The target is the bacterial small ribosomal subunit protein bS6.

Target sequence: MRHYEIVFVVHPDQSDQVPAMVERYKQMVTESGGKIHREEDWGRRQLAYPINKIHKAHYVLMNVECNQEVLDEIVTLFRYNDAILRNLVIKTDEAVTEESLILKGERESRERRARAEQKRRLEDEAAERQAAREEAESDKDDDSDDNDYDGDDADSDDDSDEDDK

Starting minibinder: GEEEEKKIREAFEKILEEFIKAMKEAGEEEALRKSLKEVEEMSPREGLIYLALNMEMFEEAKEERRKSGLPVSVQ

Predicted structure:
Amino acid sequence: MRHYEIVFVVHPDQSDQVPAMVERYKQMVTESGGKIHREEDWGRRQLAYPINKIHKAHYVLMNVECNQEVLDEIVTLFRYNDAILRNLVIKTDEAVTEESLILKGERESRERRARAEQKRRLEDEAAERQAAREEAESDKDDDSDDNDYDGDDADSDDDSDEDDK
Amino acid sequence: GEEEEKKIREAFEKILEEFIKAMKEAGEEEALRKSLKEVEEMSPREGLIYLALNMEMFEEAKEERRKSGLPVSVQ
């Protein structure tokens, strides 16, 4: 048993087949006594050079522990699967289990956007409450100010006529 | 270990330089910009994998162009 990192690139029109592909390859590894140490879906990523006018493709990564016979079978399946545009197999010295920076960054970005959206909703609700309160205070101010200024202090606010500037 | 991480970082830096040069020579500056934005989200190992796959596709496209009788070099 040796450790391998397998990356395969899937045509974007065939992205819905990726879960079935991954499950098949996982079964081939585990039935032979191997292990799956990491499985990541990197989603659609830019192709540096367009293939048949597509500009993005679906990248899938698997870190497996298997014998060479199983690896050769998987690579053969890649060759006969028209949905798989490219693959890369890298022998590694040890199991790779740590989440990629790619997936970490995508999760954090999603969380930031969700918090920003929630903050906007809360700000919109607060603005609506403030507007409703200002409307109610305007009605109250009309009634209240007239009553208060019917008191003695209305004339002392003659100084406030200069304050009207 | 750490020796493998150093080798990966060095290989990544080398392939990134080669990728930038190849993309500029091919006149693919917008695609280069987008690919560099992808690489910014990646570790050196992830970037090495991404760039290796894309360099292989680029070299294959050049070879197919040569075999078809189109100009060998791309402006």

Every structure and outcome here is a computed prediction, not an experimental measurement.

## Variant 1

What does Arg45Asn/Glu60Trp, in the binder's third helix, do to the starting design?

Prediction: The variant comes out far behind. Binder Arg45 and Glu60 originally form salt bridges with target Glu5 and Arg86, respectively. Both swaps remove a charge, which may explain why no reliable binding pose emerges. The starting design remains the current lead.

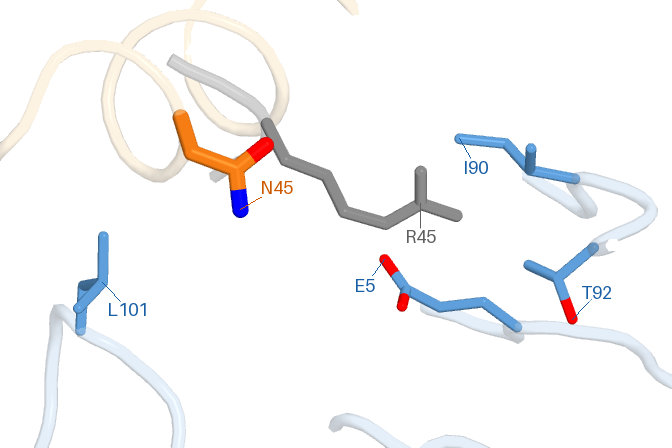
Arg45Asn, with the old side chain gray, the new one orange, and target Glu5, Ile90, Thr92 and Leu101 blue. These views use one predicted model apiece and draw its polar contacts as dashes; some don't hold up in repeat predictions, and the text doesn't count them.

## Variant 2

How does Asn54Val/Met57Trp, in the same helix, fare?

Prediction: A much weaker binder is expected. In the current lead, Asn54 hydrogen-bonds to target Tyr59 and the Ala48 backbone, while Met57 rests against target Leu47, Ile51 and Arg86. Valine's side chain cannot hydrogen-bond and tryptophan may be too bulky, but the variant's placement is too uncertain to tell.

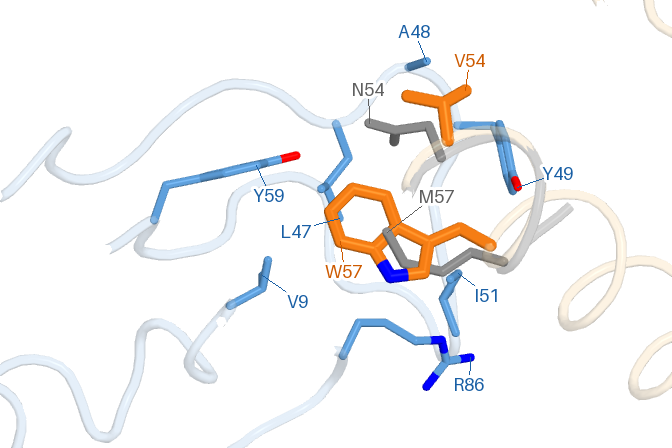
Asn54Val/Met57Trp among target residues including Leu47, Ala48, Ile51, Tyr59 and Arg86.

## Variant 3

What about Ser43Val/Glu46Gly, where a binder loop runs into helix 3?

Prediction: It falls far behind. Binder Ser43 only grazes target Leu101, but Glu46 lies against target Trp42, Ser100, Leu101 and Ile102 and hydrogen-bonds to the backbone of the last two. Glycine has no side chain to do this, a plausible reason the variant finds no convincing fit.

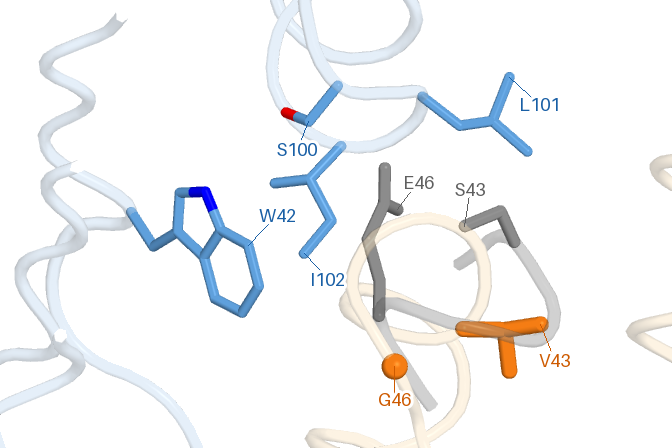
Ser43Val/Glu46Gly overlaid on the current lead's pose, with target Trp42, Ser100, Leu101 and Ile102.

## Variant 4

Where does Glu4Asp/Phe58Gly, in binder helices 1 and 3, land?

Prediction: This is expected to be a weaker binder. Binder Glu4 sits near the like-charged target Asp93, and aspartate keeps that charge. Binder Phe58 leans on target Tyr49, so losing its ring seems the likelier cost, though the new contacts cannot be modelled reliably.

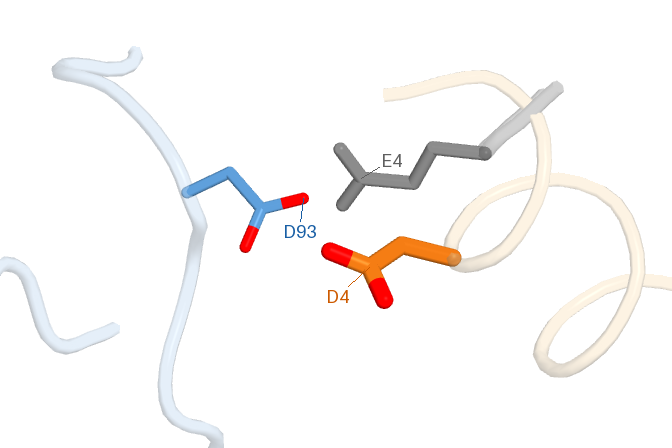
Glu4Asp overlaid on the current lead's pose, with target Asp93.

## Variant 5

What follows from Met23Val/Ala31Ser, in the binder's first two helices?

Prediction: The variant comes out ahead and becomes the current lead. Binder Val23 keeps methionine's contact with target Ala48, and Ser31 settles against that residue, which alanine only brushed. Binder Tyr50 also gains contact with target Arg45, while binder Asn54 stops packing against Ala48. The pair may fit this target loop better, though neither swap can be credited alone.

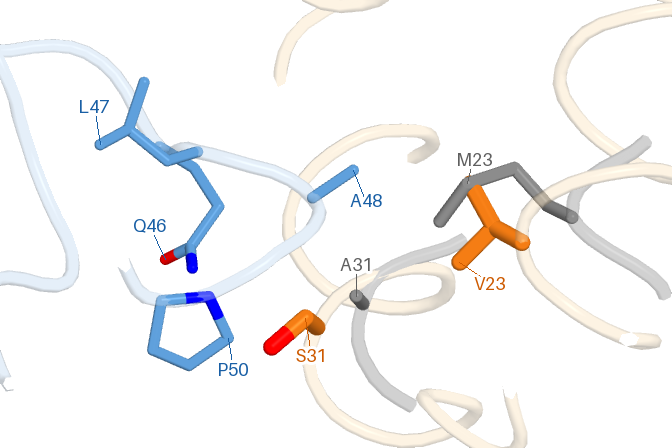
Met23Val/Ala31Ser beside target Gln46, Leu47, Ala48 and Pro50.

## Variant 6

How does the binder respond to Lys34Glu/Met57Val, in helices 2 and 3?

Prediction: It comes out behind the current lead. Binder position 34 still touches target Gln46 despite the charge reversal. Binder Val57 keeps target Leu47, Ile51 and Arg86 but loses methionine's contacts with target Val9 and Leu85, suggesting that this largely hydrophobic patch needs a longer side chain.

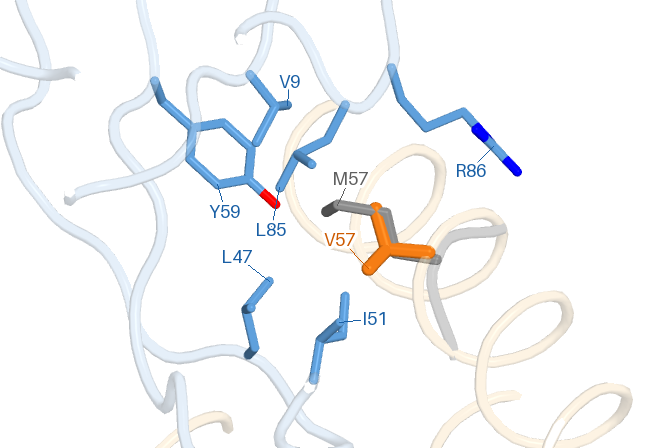
Met57Val with target Val9, Leu47, Ile51, Tyr59, Leu85 and Arg86.

## Variant 7

What happens with Glu41Gln/Ile49Thr, also in binder helices 2 and 3?

Prediction: The expected result is a weaker binder. Position 41 stays at the fringe of the interface. Binder Thr49 retains isoleucine's contact with target Val7 and adds target Leu88, but the salt bridge from binder Arg45 to target Glu5 disappears. That loss, or a polar hydroxyl facing hydrophobic strands, could be responsible.

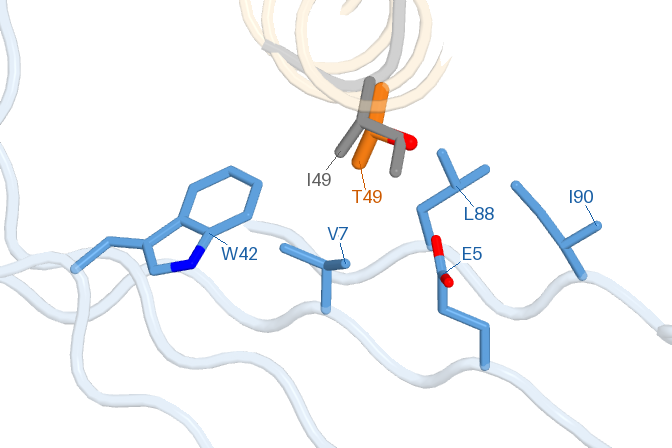
Ile49Thr with target Glu5, Val7, Trp42, Leu88 and Ile90.

## Variant 8

What does Lys34Tyr/Lys62Gln do in those same two helices?

Prediction: The design drops far behind. As before, binder position 34 meets target Gln46 and position 62 skims target Tyr49, so these contacts do not explain it. Elsewhere, target Ala48 trades binder Val23 and Ser31 for Ser35 and Asn54, and binder Tyr50 leaves target Arg45, hinting at a less favorable seating.

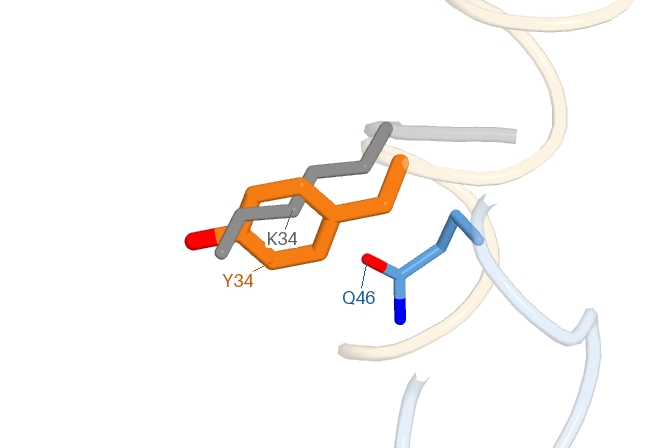
Lys34Tyr next to target Gln46.

## Variant 9

How does Ala26Ile/Asn54Val, in binder helices 1 and 3, compare?

Prediction: It is expected to be a far weaker binder. In the current lead, Ala26 touches target Tyr49, while Asn54 touches target Leu47 and hydrogen-bonds to the backbone of target Gln46 and Ala48. Once again a Val54 variant lacks a dependable pose, pointing to those hydrogen bonds, although the larger Ile26 may contribute.

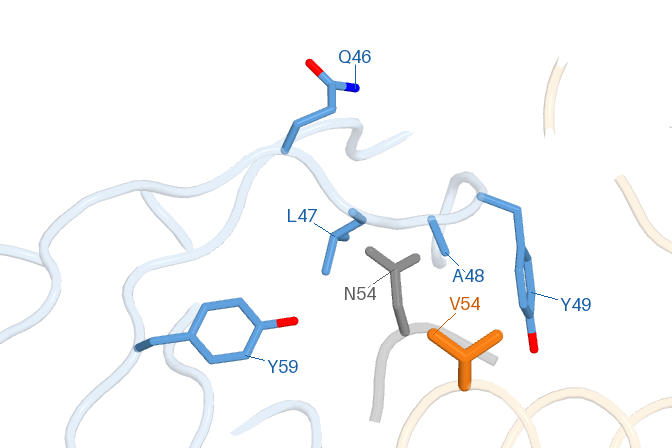
Asn54Val with target Gln46, Leu47, Ala48, Tyr49 and Tyr59.

## Variant 10

What is the effect of Ser35Ala/Glu60Ile, in binder helices 2 and 3?

Prediction: This variant ends up behind. Binder position 35 makes only glancing contact around target Gln46 and Ala48 either way. Binder Ile60 still reaches target Arg86 but cannot form glutamate's salt bridge, so the charge probably matters more than contact alone.

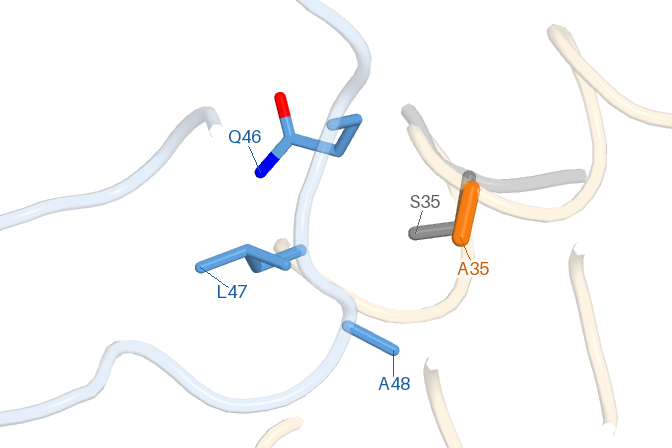
Ser35Ala near target Gln46, Leu47 and Ala48.

## Variant 11

What comes of Met42Val/Arg65Lys, in a binder loop and helix 3?

Prediction: It trails the current lead by a wide margin. Binder Met42 rests on target Ile102, and binder Arg65 both lies against and hydrogen-bonds to target Tyr49. The shorter replacements may loosen both areas, but without a trustworthy model of the complex this remains a guess.

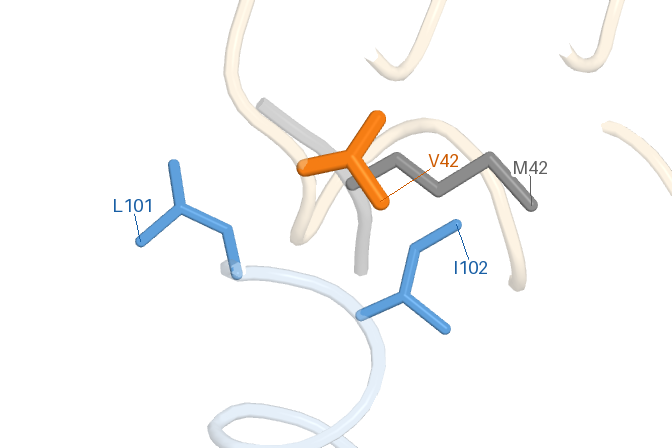
Met42Val beside target Leu101 and Ile102.

## Variant 12

And Ala26Tyr/Met42Asn, in helix 1 and that same binder loop?

Prediction: The pair is expected to make a much weaker binder. Tyrosine may crowd target Tyr49 where the small Ala26 fits, and polar asparagine seems a poor substitute for methionine against target Ile102. No clear binding arrangement emerges to check either idea.

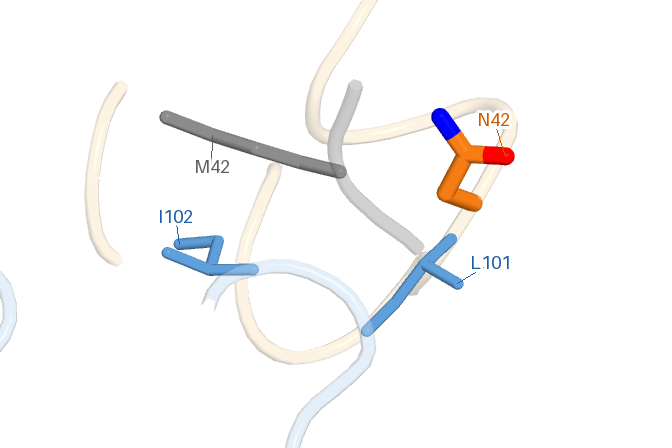
Met42Asn overlaid on the current lead's pose, with target Leu101 and Ile102.

## Variant 13

Where does Val23Met/Glu41Lys, in binder helices 1 and 2, leave the design?

Prediction: It comes out behind. The restored Met23 hardly reaches target Ala48, which loses binder Ser31 and meets Ser35 and Asn54 instead. Binder Glu41 only skimmed target Leu101 and Ile102, whereas Lys41 brings a positive charge near target Arg45. Repulsion, altered packing or both may be at work.

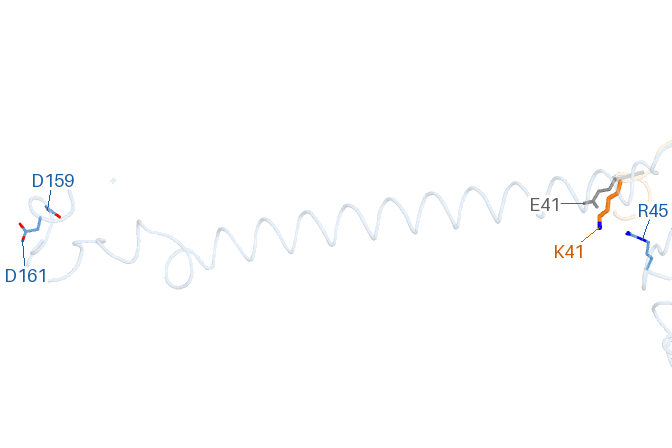
Glu41Lys with target Arg45, Asp159 and Asp161.

## Variant 14

How does Lys34Ser/Glu38Trp, within binder helix 2, turn out?

Prediction: A far weaker binder is expected. Binder Lys34 and Glu38 both touch target Gln46, and Glu38 also hydrogen-bonds to its backbone and forms a salt bridge with target Arg45. Tryptophan cannot reproduce that carboxylate chemistry, which may be why the variant cannot be placed with confidence.

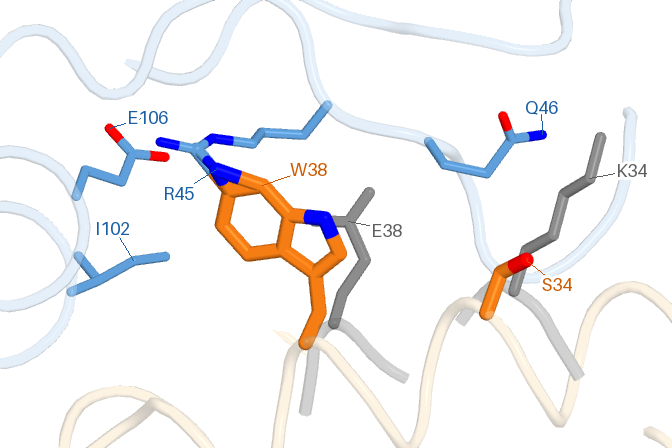
Lys34Ser/Glu38Trp with target Arg45, Gln46, Ile102 and Glu106.

## Variant 15

What happens with Ala52Ser/Leu70Ile, in binder helix 3 and the loop after it?

Prediction: This is expected to be a stronger binder, and both swaps join the current lead. Neither position touches the target consistently, before or after, so contacts do not explain the gain. An effect on the binder's own shape is possible.

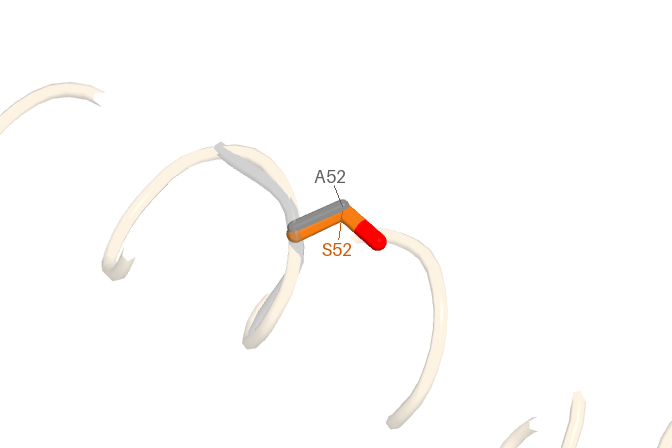
Ala52Ser, with no target residue close enough to draw.

## Variant 16

How does Glu28Leu/Glu41Gly, in the binder's first loop and helix 2, fare?

Prediction: It moves ahead and takes over as the current lead. Binder Leu28 meets target Tyr49 as glutamate did, and position 41 remains marginal. Binder Phe58 gains contact with target Ala48, and binder Lys62 with target Tyr49. Hydrophobic leucine may suit the aromatic ring better, though its effect cannot be separated from that of Gly41.

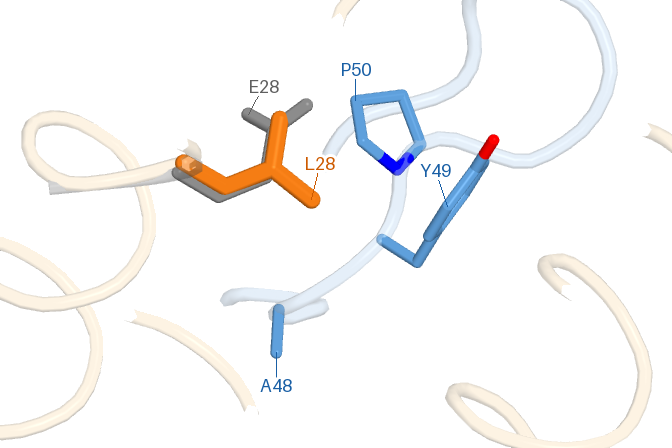
Glu28Leu beside target Ala48, Tyr49 and Pro50.

## Variant 17

What does Ser35Ala/Asn54Gly do in binder helices 2 and 3?

Prediction: The variant lands far behind. Binder Gly54 loses asparagine's hydrogen bonds to the backbone of target Gln46 and Ala48. Binder Ala35 and Tyr50 now engage Ala48, the latter with a hydrogen bond, but binder Val23 and Ser31 let go of it. The new contacts apparently fail to compensate.

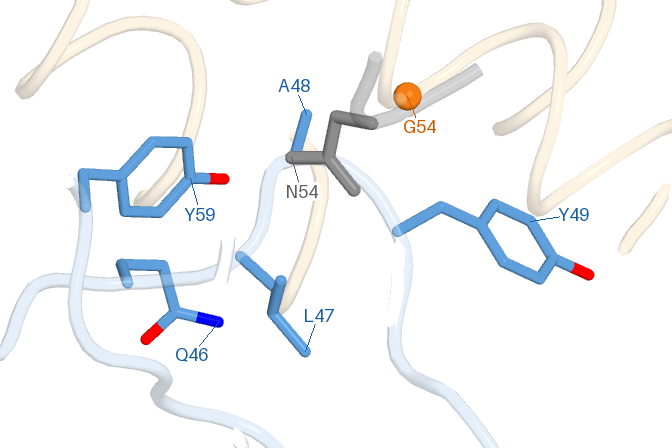
Asn54Gly with target Gln46, Leu47, Ala48, Tyr49 and Tyr59.

## What this target wants

The best design overall carries Met23Val/Glu28Leu/Ala31Ser/Glu41Gly/Ala52Ser/Leu70Ile and comes out far ahead of the start in the prediction.

Final sequence: GEEEEKKIREAFEKILEEFIKAVKEAGLEESLRKSLKEVEGMSPREGLIYLSLNMEMFEEAKEERRKSGIPVSVQ

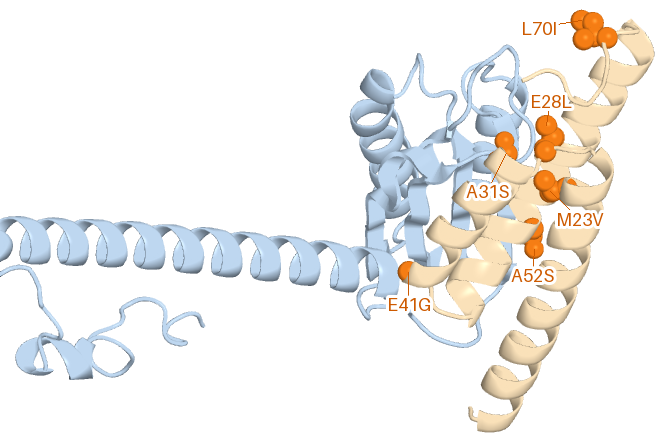
The final complex, with the target pale blue, the binder pale orange and side chains that differ from the start as orange spheres.

The predictions favor a binder whose third helix lays hydrophobic side chains across the target's strands: Ile49 and Leu53 over target Val7 and Leu88, Tyr50 against target Tyr59, and a long Met57 reaching target Val9 and Leu85. They also favor enclosing the target's Ala48 and Tyr49 loop with the binder's nonpolar Phe19, Val23, Leu28 and Phe58, plus a small Ser31 that hydrogen-bonds to its backbone. Binder Met42 supplies another long, nonpolar contact at target Ile102.

Around that core, the predictions favor matched polar groups. Binder Glu38, Glu46 and Asn54 hydrogen-bond to the target's backbone, and every variant replacing one of them falls far behind. Salt bridges join binder Glu38 to target Arg45, binder Arg45 to target Glu5, and binder Glu56 and Glu60 to target Arg86.

Because the swaps come in pairs, lessons about single positions are inferences. Still, the predictions argue against neutralizing those salt bridges, removing the backbone hydrogen bonds, shortening binder Met42, Met57 or Phe58, replacing binder Lys34, or adding positive charge near target Arg45. They favor keeping these anchors and refining the fit around target Ala48 and Tyr49.